Side-chain replacements in a nanobody against a Bacillales antibiotic biosynthesis monooxygenase

The target, antibiotic biosynthesis monooxygenase, has this sequence: MFVKIYQYRIQPNKEEEYLEIQEKAAAIYAKHIDLKSVHIIYNANHSKWIQITWFKDEESYNRGIKLVNKEIERKKDLWQAFQSVLESRN

The starting nanobody, numbered sequentially along its chain, was: QVKLEESGGGLVQAGGSLRLSCAASGRTSSIYMMGWFRQTPGKERELVAAINSDGSSIHYADSVKGRFTISRDNAKSTVYLQMNSLKPEDTAVYYCAAKDDWILFDYWGPGTQVTVSS

Modelled complex:
């Protein structure tokens, strides 16, 4: 079991755009990596989003993530889209 | 794991130049993107420049376009930031960062101070 956890803030009124970005990313992940689950949780107390992504194992993640990254670059550049909705632009 | 180590920071006069280096070690073949962030006291880190593994995708903050150049030497697993025409507002701690996926940079160096005097 291999897990990646991210925390970040989303700009006010950008939540719908953020969720659309996550749907596109999940579809790309599902093509190339044995993705077990994605959990996206809003913590209102700290105004943060928590993303928890569960993969079968680290070896399958390492094999597939290169293909995921290539597809993200070829399509709309989801990295740029994600940066545009982050509150601190990280 | 990936470990990052910056070098090349220091004190420079306005209008001058400085070159930062970031050496990556560990599982460097899985790195998708490397870049530079900077932070001034009381402010959040901001992206300065980023470059992907084969150099085909390069990003700059608007405030540094035309003055800073990011480059990569994959044989040395090293990323460089050439900073020209430096201004006092470029004064910050510069952090090397790396990521193996598209989401966020999750590997960070300890940072190197750049101070630009007028």
């Amino acid at each position: 079991m291999f897990v990646k956890i991210y925390q970040y803030r989303i700009q006010p009124n950008k939540e719908e755009e953020y969720l659309e970005i996550q749907e596109k990313a999940a579809a790309i992940y599902a093509k190339h990596i044995d993705l077990k689950s994605v959990h996206i949780i809003y913590n209102a107390n700290h105004s943060k989003w928590i993303q928890i992504t569960w993969f079968k194992d680290e070896e399958s993640y390492n094999r597939g993530i290169k293909l995921v990254n290539k597809e993200i670059e070829r399509k709309k550049d989801l990295w740029q889209a994600f940066q545009s909705v982050l509150e601190s632009r990280n | 794991q990936v470990k990052l180590e910056e070098s090349g920071g220091g004190l420079v006069q306005a209008g001058g130049s400085l070159r930062l280096s970031c050496a990556a070690s560990g599982r460097t073949s899985s790195i998708y993107m490397m870049g530079w962030f900077r932070q001034t006291p009381g402010k959040e880190r901001e992206l300065v420049a980023a470059i992907n593994s084969d150099g085909s995708s390069i990003h700059y903050a608007d405030s540094v376009k035309g003055r800073f150049t990011i480059s990569r030497d994959n044989a040395k697993s090293t990323v460089y930031l050439q900073m020209n025409s430096l201004k006092p507002e470029d004064t910050a701690v510069y952090y090397c960062a790396a990521k193996d996926d598209w989401i966020l940079f999750d590997y960070w160096g300890p940072g190197t101070q750049v101070t630009v005097s007028s």

All structures and binding effects described here were computed, not measured.

1. K99P replaced a lysine in the binder's CDR3. The starting design, the first parent, had no reliably modelled pose, so the lysine's contacts were unknown. With K99P, the binder was predicted to grip the target worse. Its pose remained uncertain. Proline may have constrained the loop unfavorably, but there were no contacts to support an explanation.

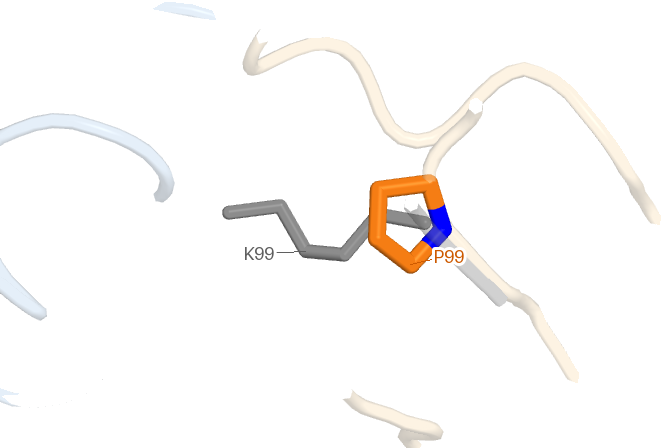
K99P, with the old binder laid onto the new pose and no target residue near enough to draw; close-ups show the old side chain in gray, the new one in orange and target residues in blue. Throughout, dashed lines are the polar contacts of just the one model drawn; a bond that most other predictions lack is treated as absent in the text.

2. W102V exchanged a CDR3 tryptophan, whose partners were likewise unknown, for valine. Grafting it onto the parent loosened the predicted grip. The variant had no dependable pose either, although valine's much smaller nonpolar surface was a possible cause.

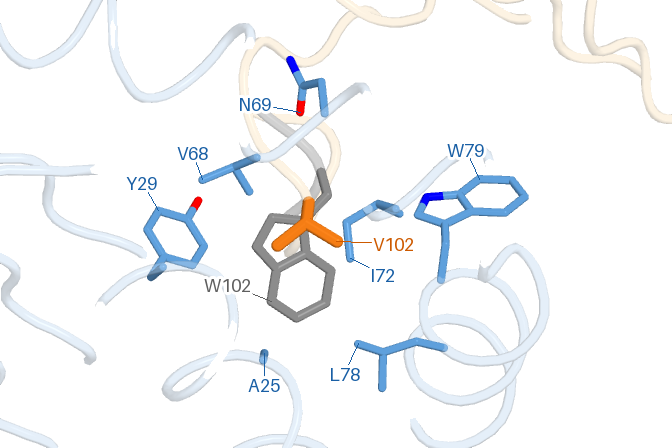
W102V, shown with target residues including A25, Y29, I72 and W79.

3. W102I put isoleucine in place of the same tryptophan. With W102I, the binder appeared in the prediction to bind less tightly, again without a settled pose. Together with valine, this suggested that hydrophobicity alone could not substitute for the large ring.

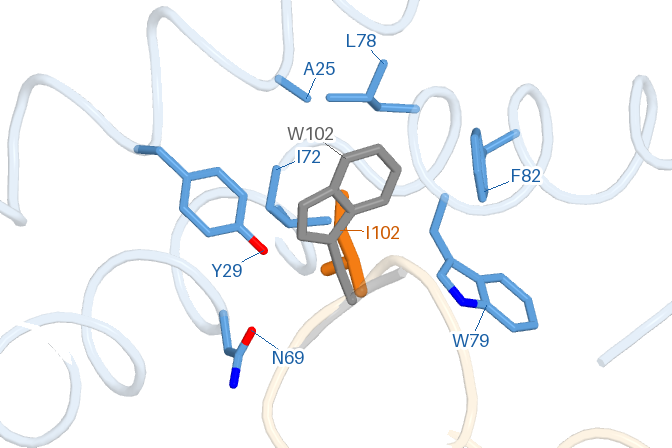
W102I, shown with target residues including A25, Y29, I72 and F82.

4. S53D placed an acid in CDR2, at a serine with no assignable contacts. When it was introduced, the predicted complex was tighter. A credible pose emerged, in which D53 formed a salt bridge with target K70. Pairing opposite charges probably helped to fix the binder's orientation, and this variant became the parent.

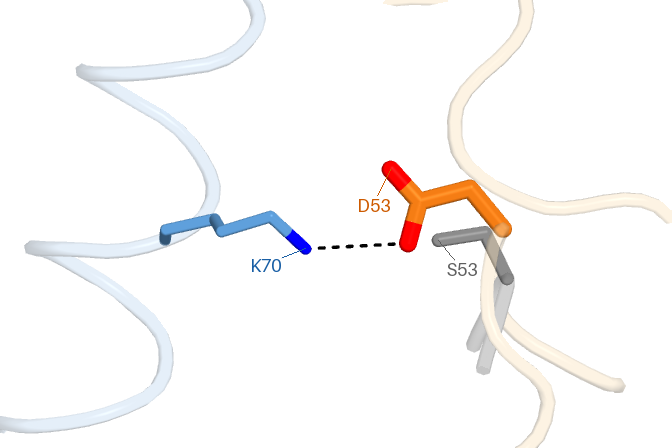
S53D, shown with target K70.

5. S29N altered a CDR1 serine that made a backbone hydrogen bond to target K66. Relative to the parent, it did little to the predicted association and was not kept. N29 made the same bond, as might be expected of a contact that did not use the binder's side chain.

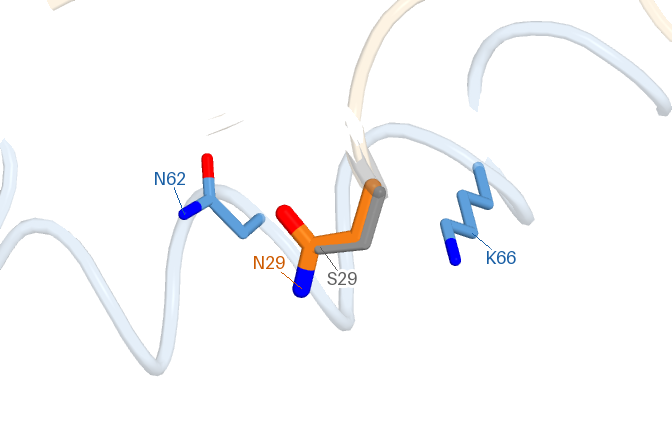
S29N, shown with target N62 and K66.

6. D54E lengthened a CDR2 acid that formed a salt bridge with target K70. The variant was predicted to perform like the parent. E54 preserved the bridge, presumably because the flexible lysine could meet an acid of either length. The parent kept D54.

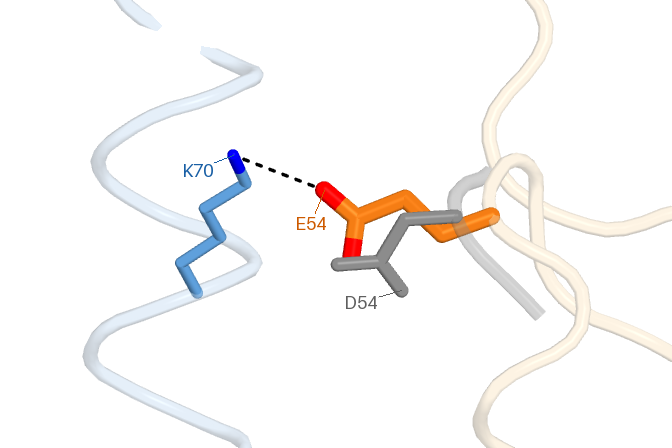
D54E, shown with target K70.

7. S57D added a charge at a CDR2 serine that only grazed target E73. With S57D, the binder was predicted to grip about the same. D57 sat near the like charge of E73, and binder D100 lost its hydrogen bond to target Y61. Neither apparent drawback had a clear cost, but the replacement was not retained.

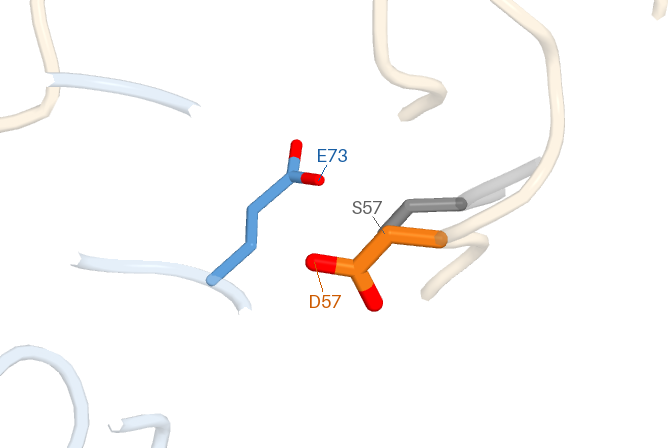
S57D, shown with target E73.

8. D100L replaced a CDR3 aspartate that formed a salt bridge with target K4, lay against and hydrogen-bonded to target Y61, and made a backbone hydrogen bond to target N69. Grafting it onto the parent left the predicted grip essentially unchanged. L100 merely brushed N69, and binder D106 also lost its bridge to K4. Meanwhile, binder E44 gained contact and a hydrogen bond with target S88, and binder N52 met target E73. Either these gains compensated or the lost bonds had contributed little. D100 stayed.

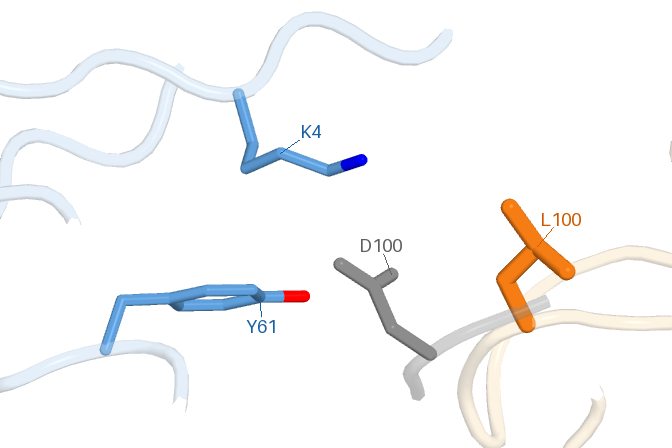
D100L, shown with target K4 and Y61.

9. S29H returned to the CDR1 serine whose backbone bonded to target K66. With S29H, the binder appeared to bind about as tightly in the model. H29 kept that bond, as asparagine had, reinforcing the impression that the side chain mattered little. The parent was unchanged.

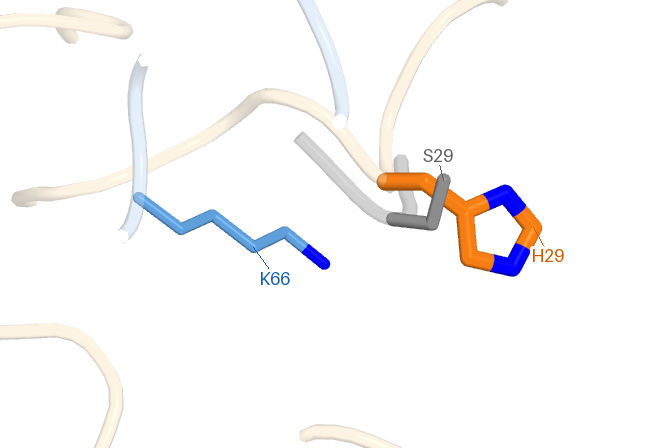
S29H, shown with target K66.

10. K99A shortened the CDR3 lysine, which made no persistent contact with the target. When it was introduced, the predicted complex was far tighter. A99 had no steady contact either, but the interface changed around it. Binder E44 gained a salt bridge with target R9 and a hydrogen bond to target S88, and binder N52 met target E73. Binder R27 lost its bridge to target E58, and binder D100 its bonds to target K4 and Y61. These exchanges did not explain so large a gain. Removing a long, charged side chain may have let CDR3 settle better, without the backbone restriction that proline would impose. The new parent carried S53D+K99A.

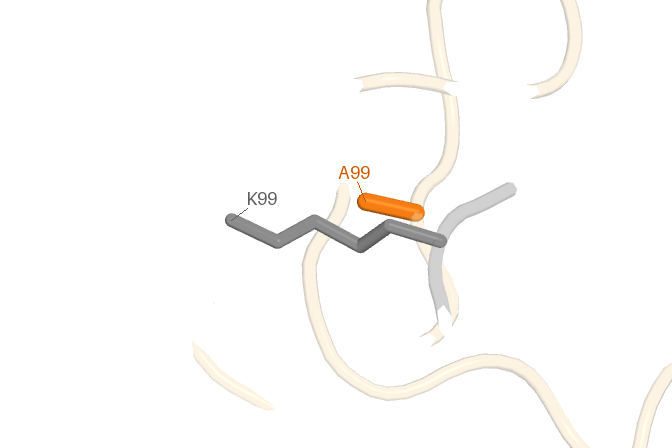
K99A, with no target residue near enough to draw.

11. H59Y enlarged a CDR2 histidine that rested against target W79 and Q83 and hydrogen-bonded to target Q80. Relative to the parent, it weakened the predicted association. Y59 still touched W79 and Q83 but lacked the bond to Q80. Binder I103 also lost contact with target Y8, and both it and binder F105 parted from target R89. The longer ring may have missed the bonding geometry and disturbed the seating of CDR3. It was discarded.

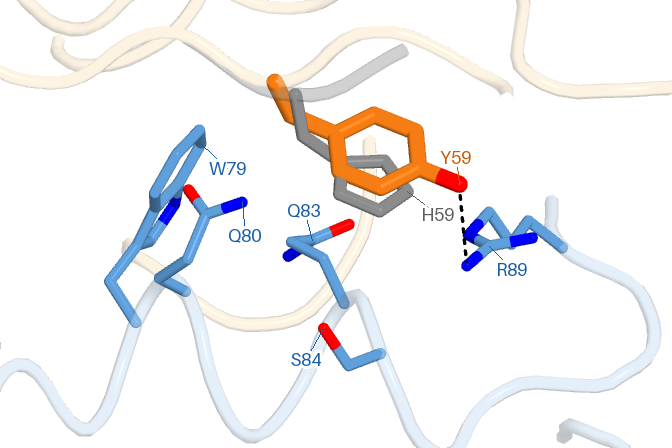
H59Y, shown with target residues including W79, Q80, Q83 and R89.

12. S56A removed the hydroxyl from a CDR2 serine that made glancing contact with target E73. The variant was expected to perform like the parent. A56 had no lasting target contact, so the hydroxyl had probably contributed little. The parent retained serine.

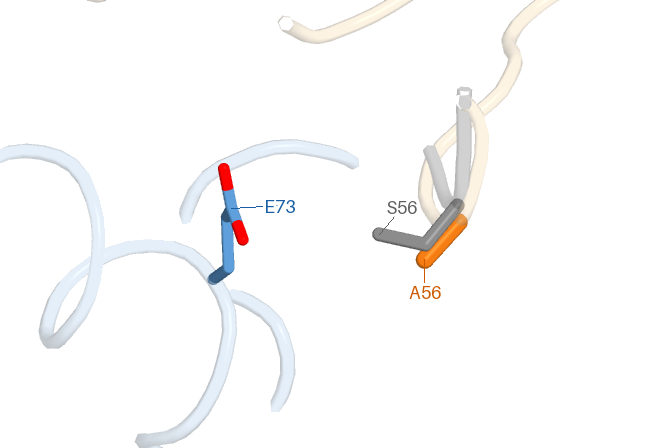
S56A, shown with target E73.

13. H59Q put a flexible amide in place of the histidine that touched target W79, Q80 and Q83. With H59Q, the binder was predicted to grip worse. Q59 stayed against W79 and hydrogen-bonded to target R89, but left Q80 and Q83. Binder R27 and D100 regained their salt bridges, while binder M33 lost W79 and binder E44 lost target R9 and S88. Both replacements at this position forfeited the Q80 bond, suggesting that histidine's compact, polar ring suited the site. H59 remained.

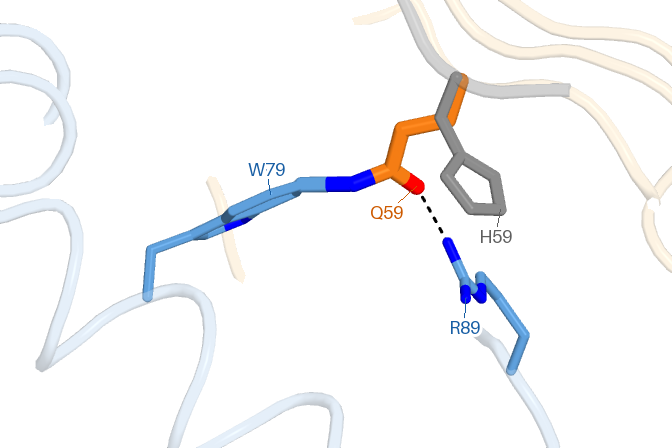
H59Q, with the old binder laid onto the new pose, shown with target W79 and R89.

14. I103W enlarged a CDR3 isoleucine that nestled against target Y6, Y8 and F82 and made a backbone hydrogen bond to target R89. Grafting it onto the parent greatly loosened the predicted grip. W103 kept Y6 and F82, reached target I21, Q22, A25 and Q51, and hydrogen-bonded to Q51. However, it lost Y8 and R89, and binder E44 and N52 lost contacts too. The bulky ring probably fitted only by displacing the binder, so touching more residues did not help. It was not carried forward.

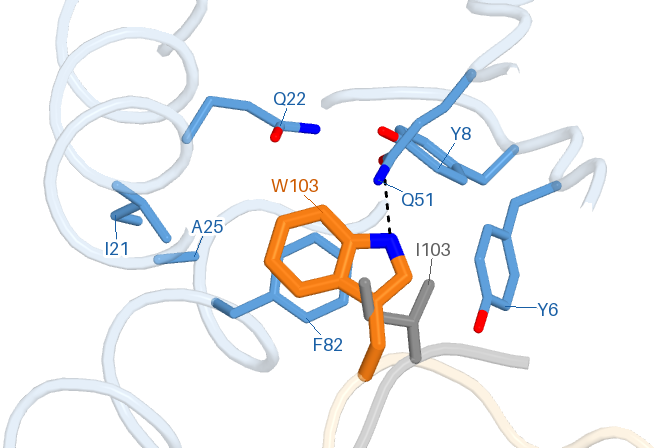
I103W, shown with target residues including Y6, Y8, Q51 and F82.

15. Y32R replaced a CDR1 tyrosine that lay against target N69, E73 and W79 and hydrogen-bonded to E73. With Y32R, the binder appeared in the model to bind less tightly. The pose shifted, and R32 touched only N69, forming no salt bridge with E73 despite their opposite charges. Binder M33 picked up E73 and binder L47 met W79, evidently without making up the loss. Tyrosine's combination of a flat ring and a hydroxyl probably fitted this partly polar surface better, and it was kept.

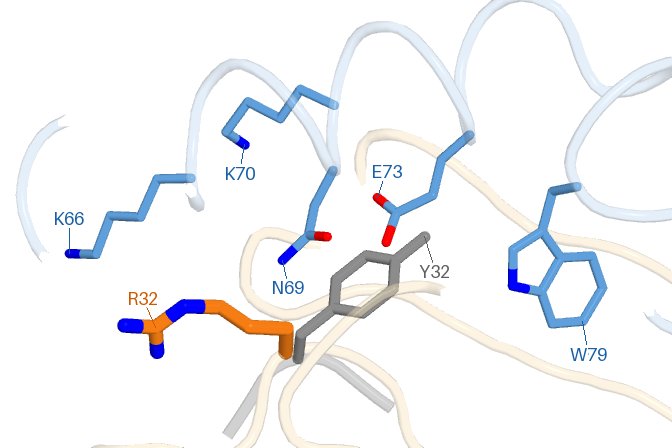
Y32R, shown with target residues including N69, E73 and W79.

16. I103G removed the CDR3 side chain that sat among target Y6, Y8 and F82. When it was introduced, the predicted complex was far weaker, and the pose could no longer be trusted. Glycine presumably left the aromatic patch uncovered and made the loop more mobile. Taken with tryptophan, this pointed to a site that needed a medium-sized hydrophobic group. The parent kept I103.

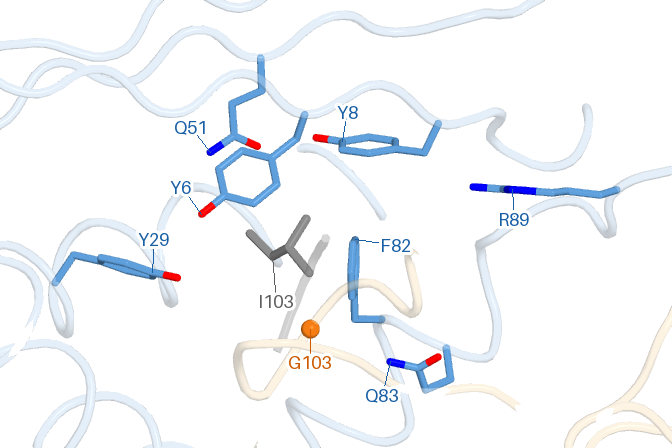
I103G, shown with target residues including Y6, Y8, F82 and R89.

17. W102S replaced the CDR3 tryptophan, which in this parent contacted target I21, A25, Y29, I72 and F82, hydrogen-bonded to Y29 and made a backbone bond to target N69. Relative to the parent, it greatly weakened the predicted association. The pose moved, with S102 lying against target N69 and E73 and hydrogen-bonding to N69 and target W79. These polar contacts apparently could not replace burial of the ring among the target's helices. Valine and isoleucine had also fallen short, consistent with a need for tryptophan's size and perhaps its bond to Y29. W102 stayed.

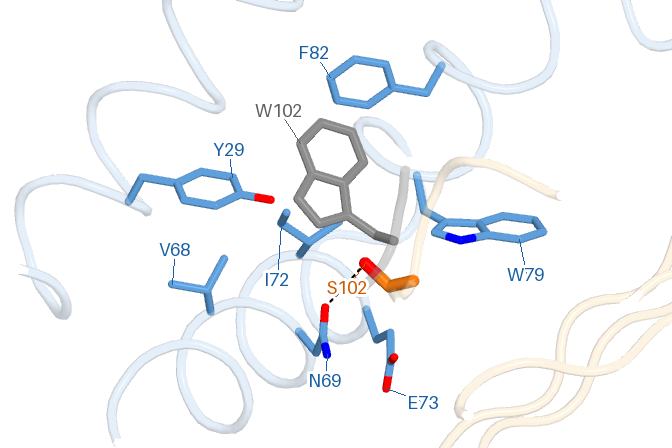
W102S, shown with target residues including Y29, N69, I72 and F82.

18. S57Y put an aromatic ring at the CDR2 serine, which by now touched target W79. The variant was predicted to outperform the parent. Y57 spread across target E73, D77 and W79 and hydrogen-bonded to D77. Binder L47 gained contact with W79, and binder D53 and D54 no longer sat near the like charge of E73, although binder E44 lost its bridge to target R9. Unlike the aspartate tried earlier, tyrosine could cover the tryptophan and donate a hydrogen bond without adding negative charge, which probably suited this acidic patch. The replacement was kept.

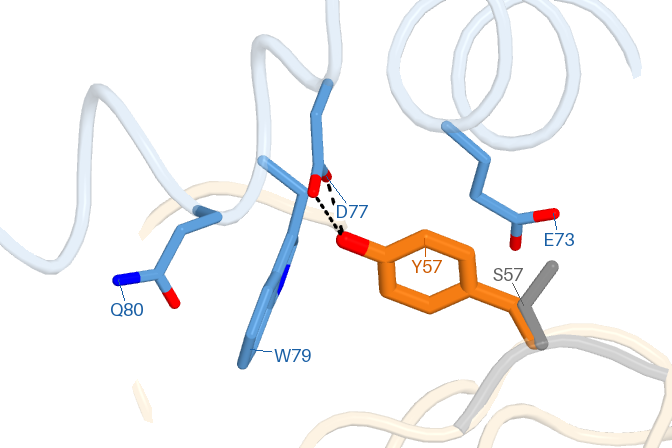
S57Y, with the old binder laid onto the new pose, shown with target E73, D77, W79 and Q80.

The best design overall carried S53D+S57Y+K99A. It had a confidently modelled interface and was predicted to bind far better than the starting nanobody.

Its sequence was: QVKLEESGGGLVQAGGSLRLSCAASGRTSSIYMMGWFRQTPGKERELVAAINDDGSYIHYADSVKGRFTISRDNAKSTVYLQMNSLKPEDTAVYYCAAADDWILFDYWGPGTQVTVSS

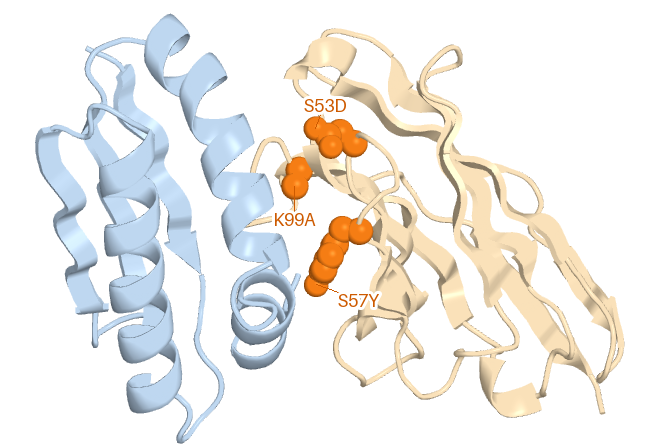
The whole final complex, with the target in pale blue, the binder in pale orange and the side chains that differ from the start as orange spheres.

The predictions favored a binder anchored by well-fitted hydrophobic side chains in CDR3. Binder position 102 called for tryptophan, set against target A25, Y29, I72 and F82 and bonded to Y29. Position 103 called for a medium-sized group such as isoleucine, against target Y6 and F82. Beside them, binder D101 bonded to target Y6 and Y61, and binder L104 covered target Y6, Y8 and L86, although neither position was varied.

A second patch centered on target W79, which was surrounded by binder M33, L47, A50, Y57, H59 and F105. Here the predictions favored histidine at binder position 59 and tyrosines at 32 and 57, whose rings supplied contact surface and which hydrogen-bonded to target E73 and D77, respectively. They also favored alanine at binder position 99, apparently for an indirect effect, and aspartate at 53, although its early bridge to target K70 was absent from the final model.

Binder positions 29, 54, 56 and 100 tolerated the replacements tried, with no predicted gain. The changes to avoid were shrinking W102, making I103 much larger or smaller, exchanging H59 for tyrosine or glutamine, and placing arginine at 32 or proline at 99. Across these models, the fit of the central side chains appeared to matter more than peripheral salt bridges.